The surface that the binder covered combined short stretches of helix with the loops between them, and offered a pair of tyrosines, several small nonpolar side chains, exposed backbone and two arginines. It belonged to a helix-turn-helix domain-containing protein from Streptomyces.

Here is the target sequence, which may be one domain of that protein: MPLRTNGPEIRRRRELTGMNQAELAKTIGYAPAYVSQIENGNVNAGPRFHRKVAGALGCDVVDITAGALPWGTVGRTYTKAPAA

And here is the starting design, a minibinder of 94 residues: SLEDIVEDALKDGMSKEEILIIGIETIDTTMTALGTSDTTRNTTINNLINATNKLAPGDGDDDVDHEEAVKAAKDPKSPPGRFARRIAAIAAAA

Predicted complex (target, then binder):
Amino acid sequence: MPLRTNGPEIRRRRELTGMNQAELAKTIGYAPAYVSQIENGNVNAGPRFHRKVAGALGCDVVDITAGALPWGTVGRTYTKAPAA
Amino acid sequence: SLEDIVEDALKDGMSKEEILIIGIETIDTTMTALGTSDTTRNTTINNLINATNKLAPGDGDDDVDHEEAVKAAKDPKSPPGRFARRIAAIAAAA
Repeated sequence: MPLRTNGPEIRRRRELTGMNQAELAKTIGYAPAYVSQIENGNVNAGPRFHRKVAGALGCDVVDITAGALPWGTVGRTYTKAPAA
Repeated sequence: SLEDIVEDALKDGMSKEEILIIGIETIDTTMTALGTSDTTRNTTINNLINATNKLAPGDGDDDVDHEEAVKAAKDPKSPPGRFARRIAAIAAAA
């Protein structure tokens, strides 16, 4: 099962950082409208988007995705091997 | 139509993520430049997303490099470039 983007959580964390959608989009190199659609839950993003957003927000990919595979579960814990 | 454009893009080998990245950016850029209302822009973007989900069901899990996708879309001979041009034409006509 692919990772499902937790758009509302991305929005929550972005707002806590004080960035608007355009500032986040510029930081990660995506169009503001694409970021908006992700945050609204209309589009499920790919792994590269997840990594860039997590980096910009200072969190882990698992913090902003839902339905992560059971073995890659907790906090900032690395689970590289199953992703291959 | 958007469905036709998306179908052709898929036949040309574009991934769902590429279609959404390039298509949403193109609609937003085109309609913003024209002063199109937020409502019309959102409706057009939703139509693209719905068409793409209809023709390529399932969640995207591609690892698309946004910069490479945008760079490819600048080449009018490439499938991303042809797709972007057709989307821009639809956005301008909306």

Every structure and outcome we will discuss was computed, with no affinity measured. All substitutions were made in the binder, each time on the best design so far, which we will call the baseline.

## Trial 1: Ile24 and Asp65

The first trial put phenylalanine in place of Ile24, which lay against target Ala33, Tyr34 and Gln37, and glutamate in place of Asp65, which formed a salt bridge with target Arg48. Predicted binding was judged far worse than the baseline's. No reliable bound arrangement emerged. The ring may have been too bulky, but neither substitution was tested alone.

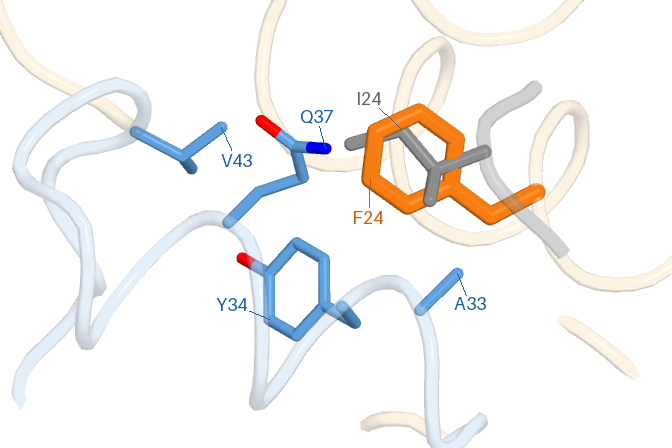
Phenylalanine (orange) in place of Ile24 (gray), with target Ala33, Tyr34, Gln37 and Val43 in blue. These views use one predicted model apiece and draw its polar contacts as dashes; a bond that most other predictions lack is treated as absent in the text.

## Trial 2: Glu17

Next came serine in place of Glu17, which hydrogen-bonded to the backbone of target Gly46. In silico, affinity declined. The binder could not be placed with confidence, perhaps because serine was too short to reach that backbone.

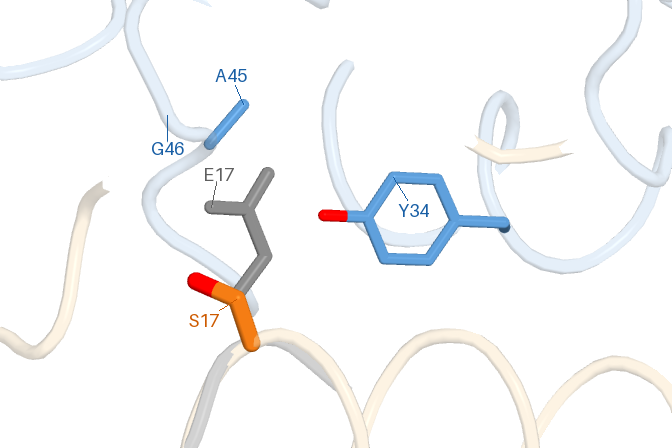
Serine in place of Glu17, laid onto the earlier pose, with target Tyr34, Ala45 and Gly46.

## Trial 3: Asp63 and Asp65

This trial put tryptophan in place of Asp63 and glutamine in place of Asp65. Both aspartates paired with target Arg48, and Asp63 also reached its backbone and target Arg51. Predicted binding was severely impaired. The complex became uncertain, plausibly because two negative charges facing the arginines were gone.

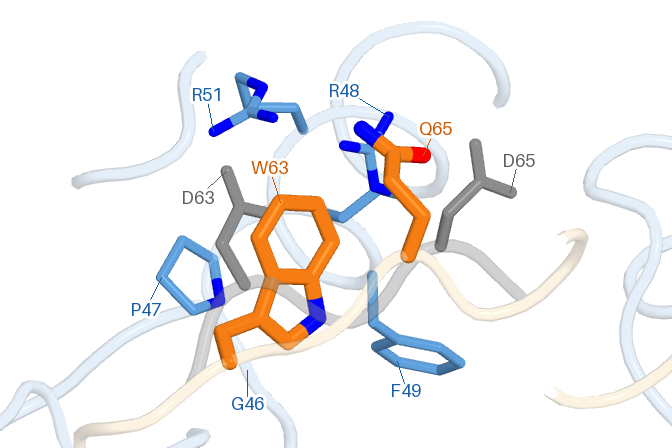
Tryptophan and glutamine in place of Asp63 and Asp65, laid onto the earlier pose, with target Arg48 and Arg51.

## Trial 4: Asp28

Now consider leucine in place of Asp28, which rested against target Ala33. Scored against the baseline, its predicted binding was far worse. No dependable pose remained. Despite its nonpolar neighbor, this position may have needed a small or polar side chain.

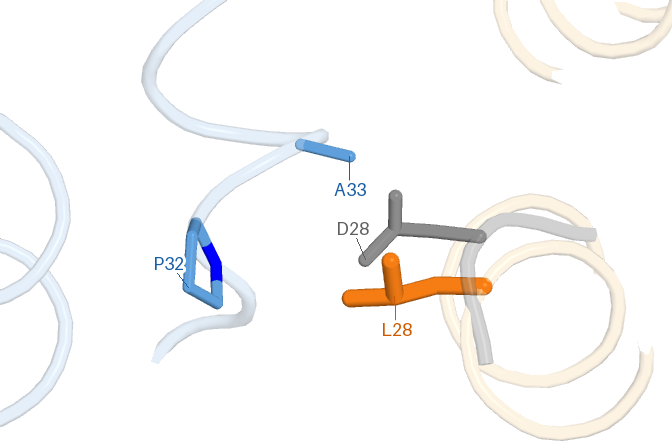
Leucine in place of Asp28, with target Pro32 and Ala33.

## Trial 5: Asp63

Here methionine stood in place of Asp63, the partner of target Arg48 and Arg51. Computed affinity fell. The binder's placement was doubtful, and, as with tryptophan, loss of the acid was a likely cause.

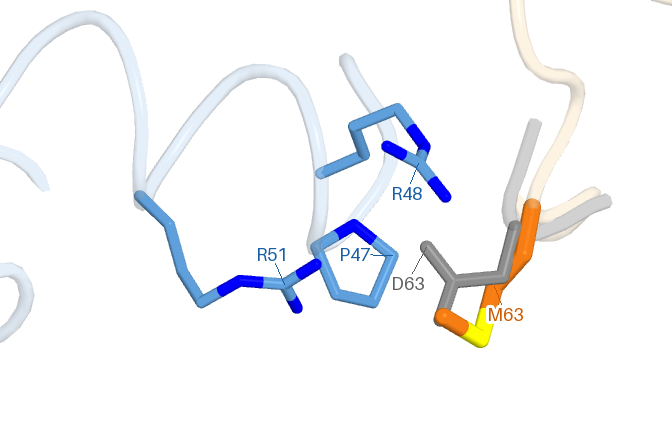
Methionine in place of Asp63, with target Pro47, Arg48 and Arg51.

## Trial 6: Ile21

In the binder's second helix, methionine went in place of Ile21, which leaned on target Tyr34. Predicted binding was improved, and this became the baseline. Methionine touched both Tyr30 and Tyr34 of the target, probably because its longer, flexible chain could span the two rings.

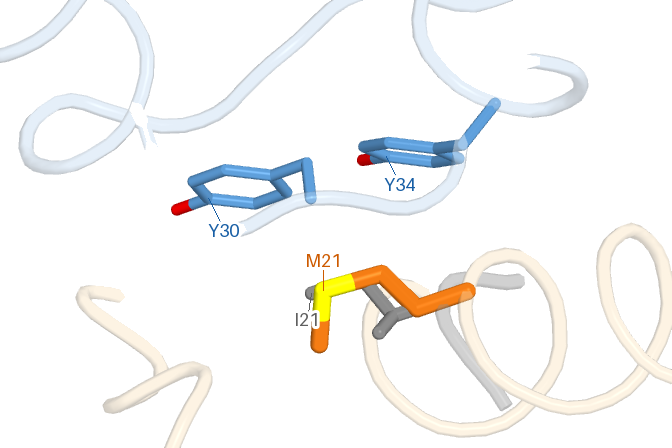
Methionine in place of Ile21, with target Tyr30 and Tyr34.

## Trial 7: Glu25 and Asp59

This trial combined alanine in place of Glu25, which touched target Ala31, with glutamate in place of Asp59, which by then had no consistent target contact. Modelled binding was judged better, and both were carried forward. The alanine only grazed Ala31, while the new glutamate met target Pro2 and Asn44. Extra reach may have helped, though we cannot divide the credit.

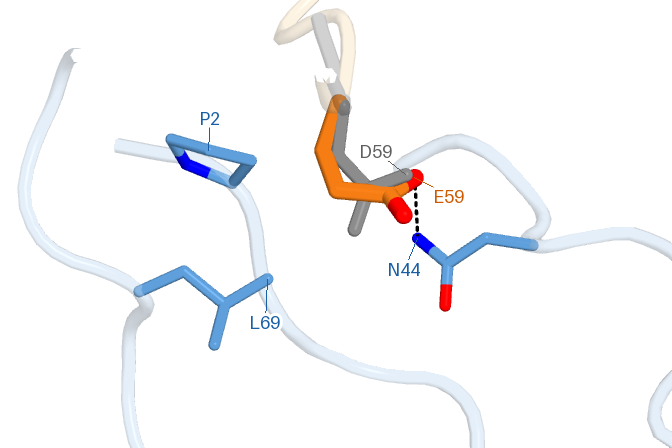
Glutamate in place of Asp59, the old binder laid onto the new pose, with target Pro2, Asn44 and Leu69.

## Trial 8: Gly60

Then came leucine in place of Gly60, a loop residue that brushed target Pro2. In silico, affinity dropped below the baseline's. Leucine only skimmed target Asn44, Ala45 and Gly46, and binder Leu20 lost contact with target Val43. The loop may have needed glycine's flexibility.

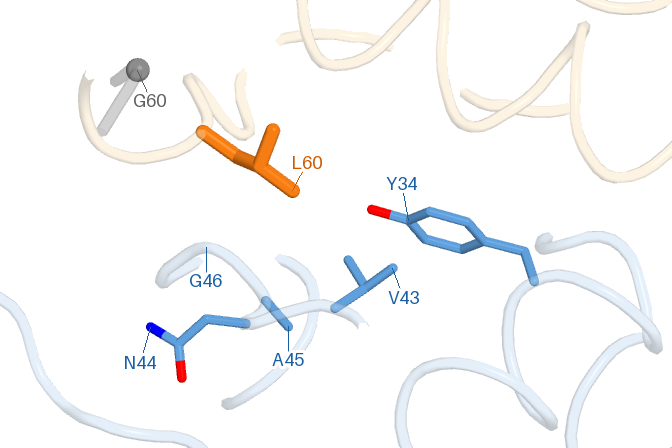
Leucine in place of Gly60, the old binder laid onto the new pose, with target Val43 through Gly46.

## Trial 9: Glu17 and Ile24

Arginine went in place of Glu17, which bonded to target Gly46, and valine in place of Ile24, which touched target Ala33, Tyr34 and Gln37. Predicted binding was impaired. In a shifted pose, arginine bonded to the backbone of target Ala45, valine missed Tyr34, and binder Met21 lost target Tyr30. Either charge reversal or poorer packing could have been responsible.

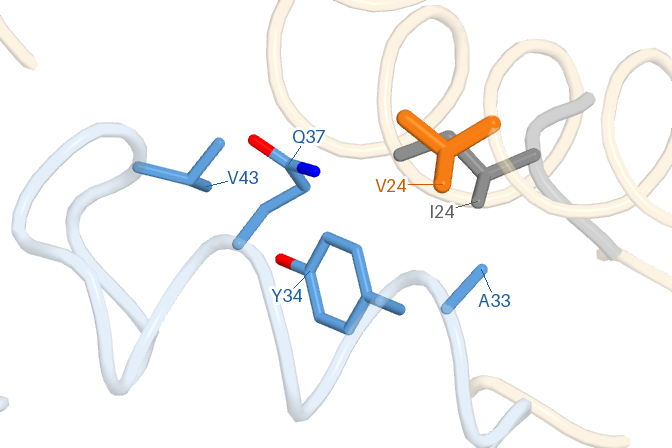
Valine in place of Ile24, with target Ala33, Tyr34, Gln37 and Val43.

## Trial 10: Pro57 and Asp61

This variant had phenylalanine in place of Pro57, which made no lasting target contact, and asparagine in place of Asp61, which engaged target Met1 and Pro2. Its predicted binding was judged worse. Phenylalanine found no steady partner, while asparagine turned to target Gly46 and the backbone of Ala45. Either change may have reshaped the binder's loop.

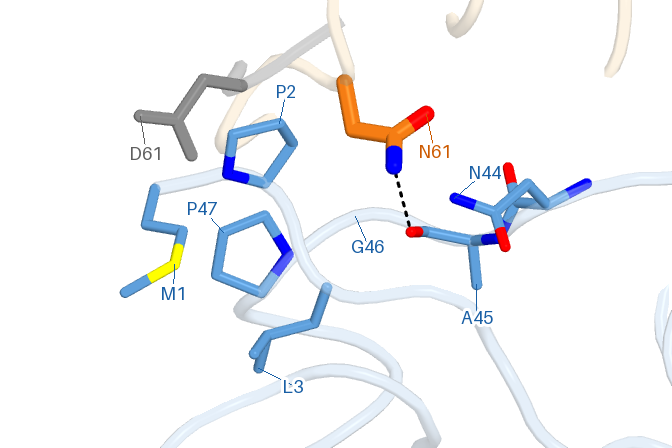
Asparagine in place of Asp61, with target Met1, Pro2, Ala45 and Gly46.

## Trial 11: Glu17 and Asp63

Next were isoleucine in place of Glu17, the partner of target Gly46, and histidine in place of Asp63, the partner of target Arg48 and Arg51. Computed affinity declined. Both newcomers made only faint contact. Binder Asp62 picked up target Gly46, Pro47 and the Arg48 backbone, apparently without making up for the losses.

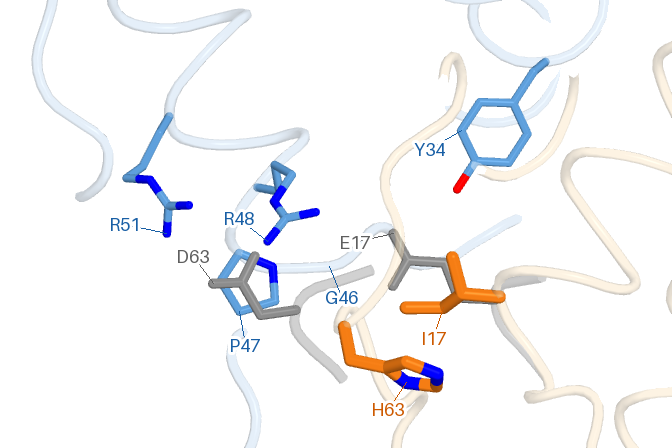
Isoleucine and histidine in place of Glu17 and Asp63, with target Tyr34, Gly46, Arg48 and Arg51.

## Trial 12: Glu17

Isoleucine in place of Glu17, which bonded to target Gly46, was then tried alone. Modelled binding was weakened. Isoleucine scarcely reached target Tyr34 and Gly46, and binder Val64 lost its backbone hydrogen bond to target Arg48. A nonpolar side chain probably suited this exposed backbone poorly.

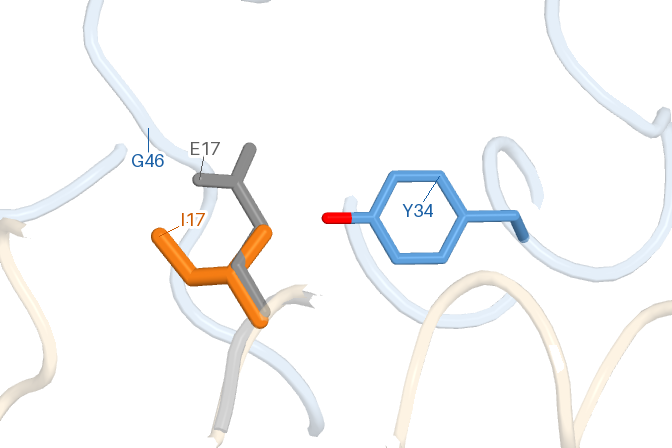
Isoleucine in place of Glu17, with target Tyr34 and Gly46.

## Trial 13: Asp61

Leucine went in place of Asp61, which touched target Met1 and Pro2 and hydrogen-bonded to the Met1 backbone. Predicted binding was judged about equivalent, and the baseline stayed. Leucine kept only the Pro2 contact, suggesting that the bond to Met1 contributed little here.

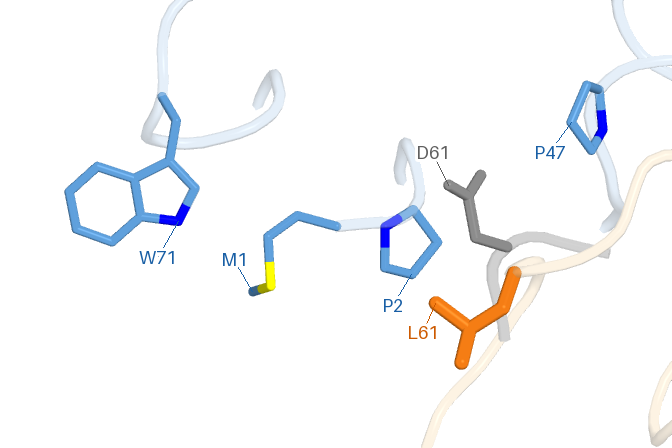
Leucine in place of Asp61, with target Met1, Pro2, Pro47 and Trp71.

## Trial 14: Ile49

In the binder's third helix, valine stood in place of Ile49, which sat against target Gln37 and Val43. In silico, affinity declined. Valine kept both and added target Asn42, and hydrogen bonds appeared elsewhere, although binder Val64 lost its bond to target Arg48. These contacts did not clearly explain the result.

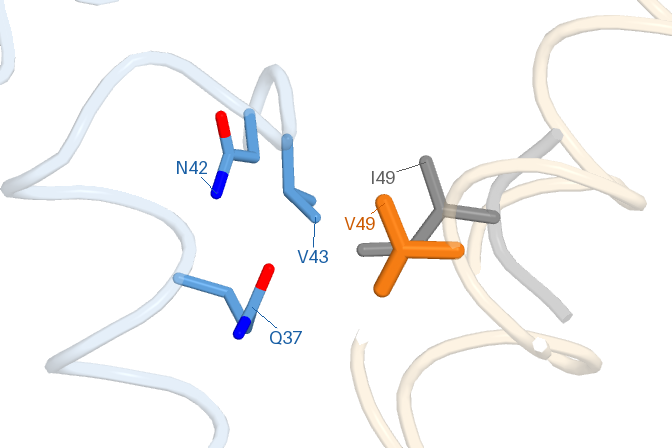
Valine in place of Ile49, with target Gln37, Asn42 and Val43.

## Trial 15: Asp62

Then came glutamate in place of Asp62, which lightly touched target Gly46 and Pro47. Predicted binding was greatly improved, making this the baseline. Glutamate itself only brushed Pro47, but the pose moved. Binder Asp65 regained a salt bridge with target Arg48, and binder His66 hydrogen-bonded to target Tyr30 and the backbone of Ile28, releasing that of Gly29. Binder Glu17 and Asp63 also lost their bonds to target backbone. The benefit therefore seemed indirect, perhaps a better seating of the loop.

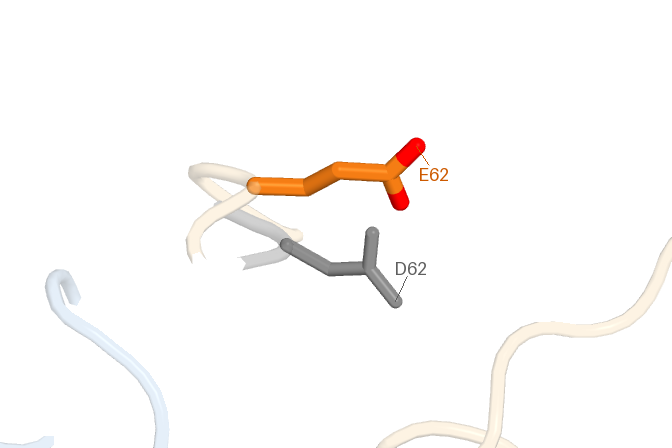
Glutamate in place of Asp62, with no target residue near enough to draw.

## Trial 16: Ile49 and Asp65

This trial paired valine in place of Ile49, now touching target Val43, with phenylalanine in place of Asp65, the partner of target Arg48. Predicted binding was judged far worse. The pose shifted, valine again met target Gln37, Asn42 and Val43, and phenylalanine lay against Arg48 without a salt bridge. Valine had already hurt on an earlier baseline, and the lost charge may have added to the cost.

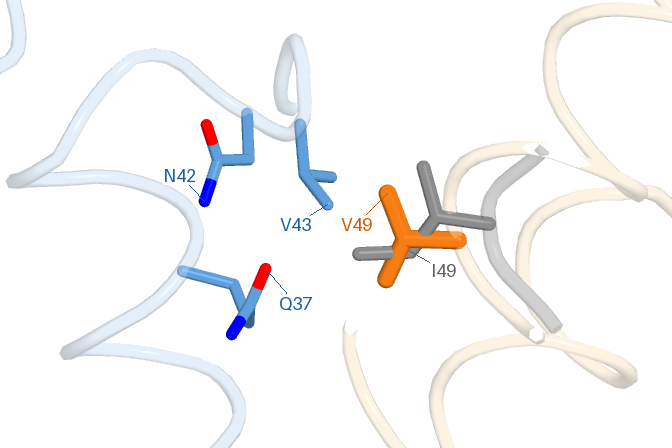
Valine in place of Ile49, with target Gln37, Asn42 and Val43.

## Trial 17: Met21

Lysine went in place of Met21, which spanned target Tyr30 and Tyr34. Computed affinity fell steeply. Lysine kept only Tyr34, the binder moved, and its Ile24 lost target Gln37. A charged tip probably fitted badly where nonpolar side chains had sat.

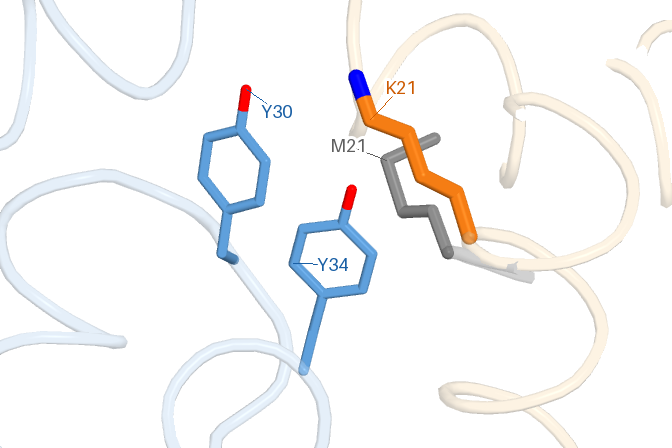
Lysine in place of Met21, with target Tyr30 and Tyr34.

## Trial 18: Glu62

Here isoleucine stood in place of Glu62, which grazed target Pro47. Predicted binding was badly impaired. Isoleucine held no steady contact, and as the pose changed, binder Glu59 lost target Pro2 and Asn44, and binder Asp61 lost its bond to target Met1. Again, this position seemed to act through the surrounding loop.

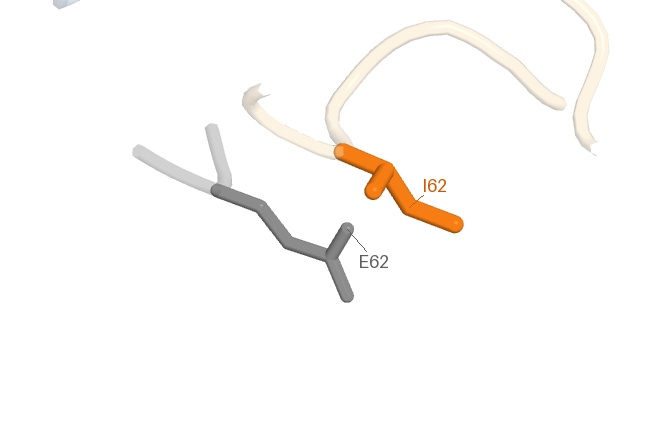
Isoleucine in place of Glu62, with no target residue near enough to draw.

## The design and its lessons

The best design came from trial 15, and its predicted binding was far better than the start's, with a confidently modelled interface. It carried methionine in place of Ile21, alanine in place of Glu25, and glutamate in place of both Asp59 and Asp62.

Here is its sequence: SLEDIVEDALKDGMSKEEILMIGIATIDTTMTALGTSDTTRNTTINNLINATNKLAPGEGDEDVDHEEAVKAAKDPKSPPGRFARRIAAIAAAA

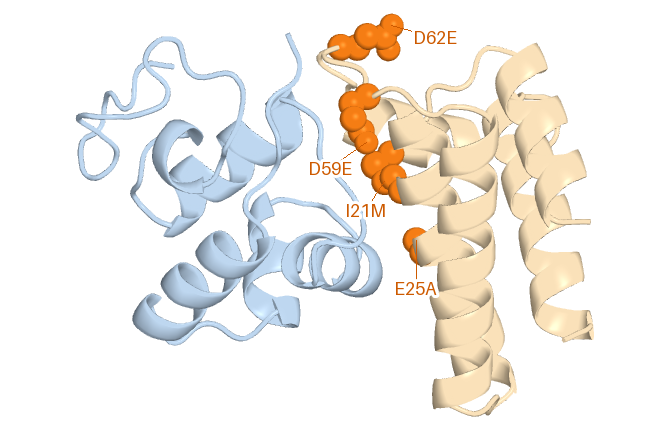
The final complex, target pale blue and binder pale orange, with side chains that differ from the start as orange spheres.

So what did this target want? From the binder's helices, the predictions favored nonpolar side chains of the proper reach: Met21 across target Tyr30 and Tyr34, Ile24 against target Ala33, Tyr34 and Gln37, and Ile49 on target Val43. Binder Leu20, Ile45, Val64 and His66 also made contacts but were never varied.

From the binder's loop, they favored acids: Asp63 and Asp65 facing the target's arginines, Glu62 apparently shaping the loop, and Glu59, tested only alongside Ala25, beside target Pro2 and Asn44. Binder position 61 tolerated leucine.

The predictions argued against removing the acids that faced the arginines, putting lysine at binder position 21, shortening Ile49, or placing branched nonpolar side chains at binder positions 17, 28, 60 and 62. Glutamate outperformed every variant tried at position 17, and resizing binder Ile24 looked unfavorable too, though that evidence came only from paired substitutions.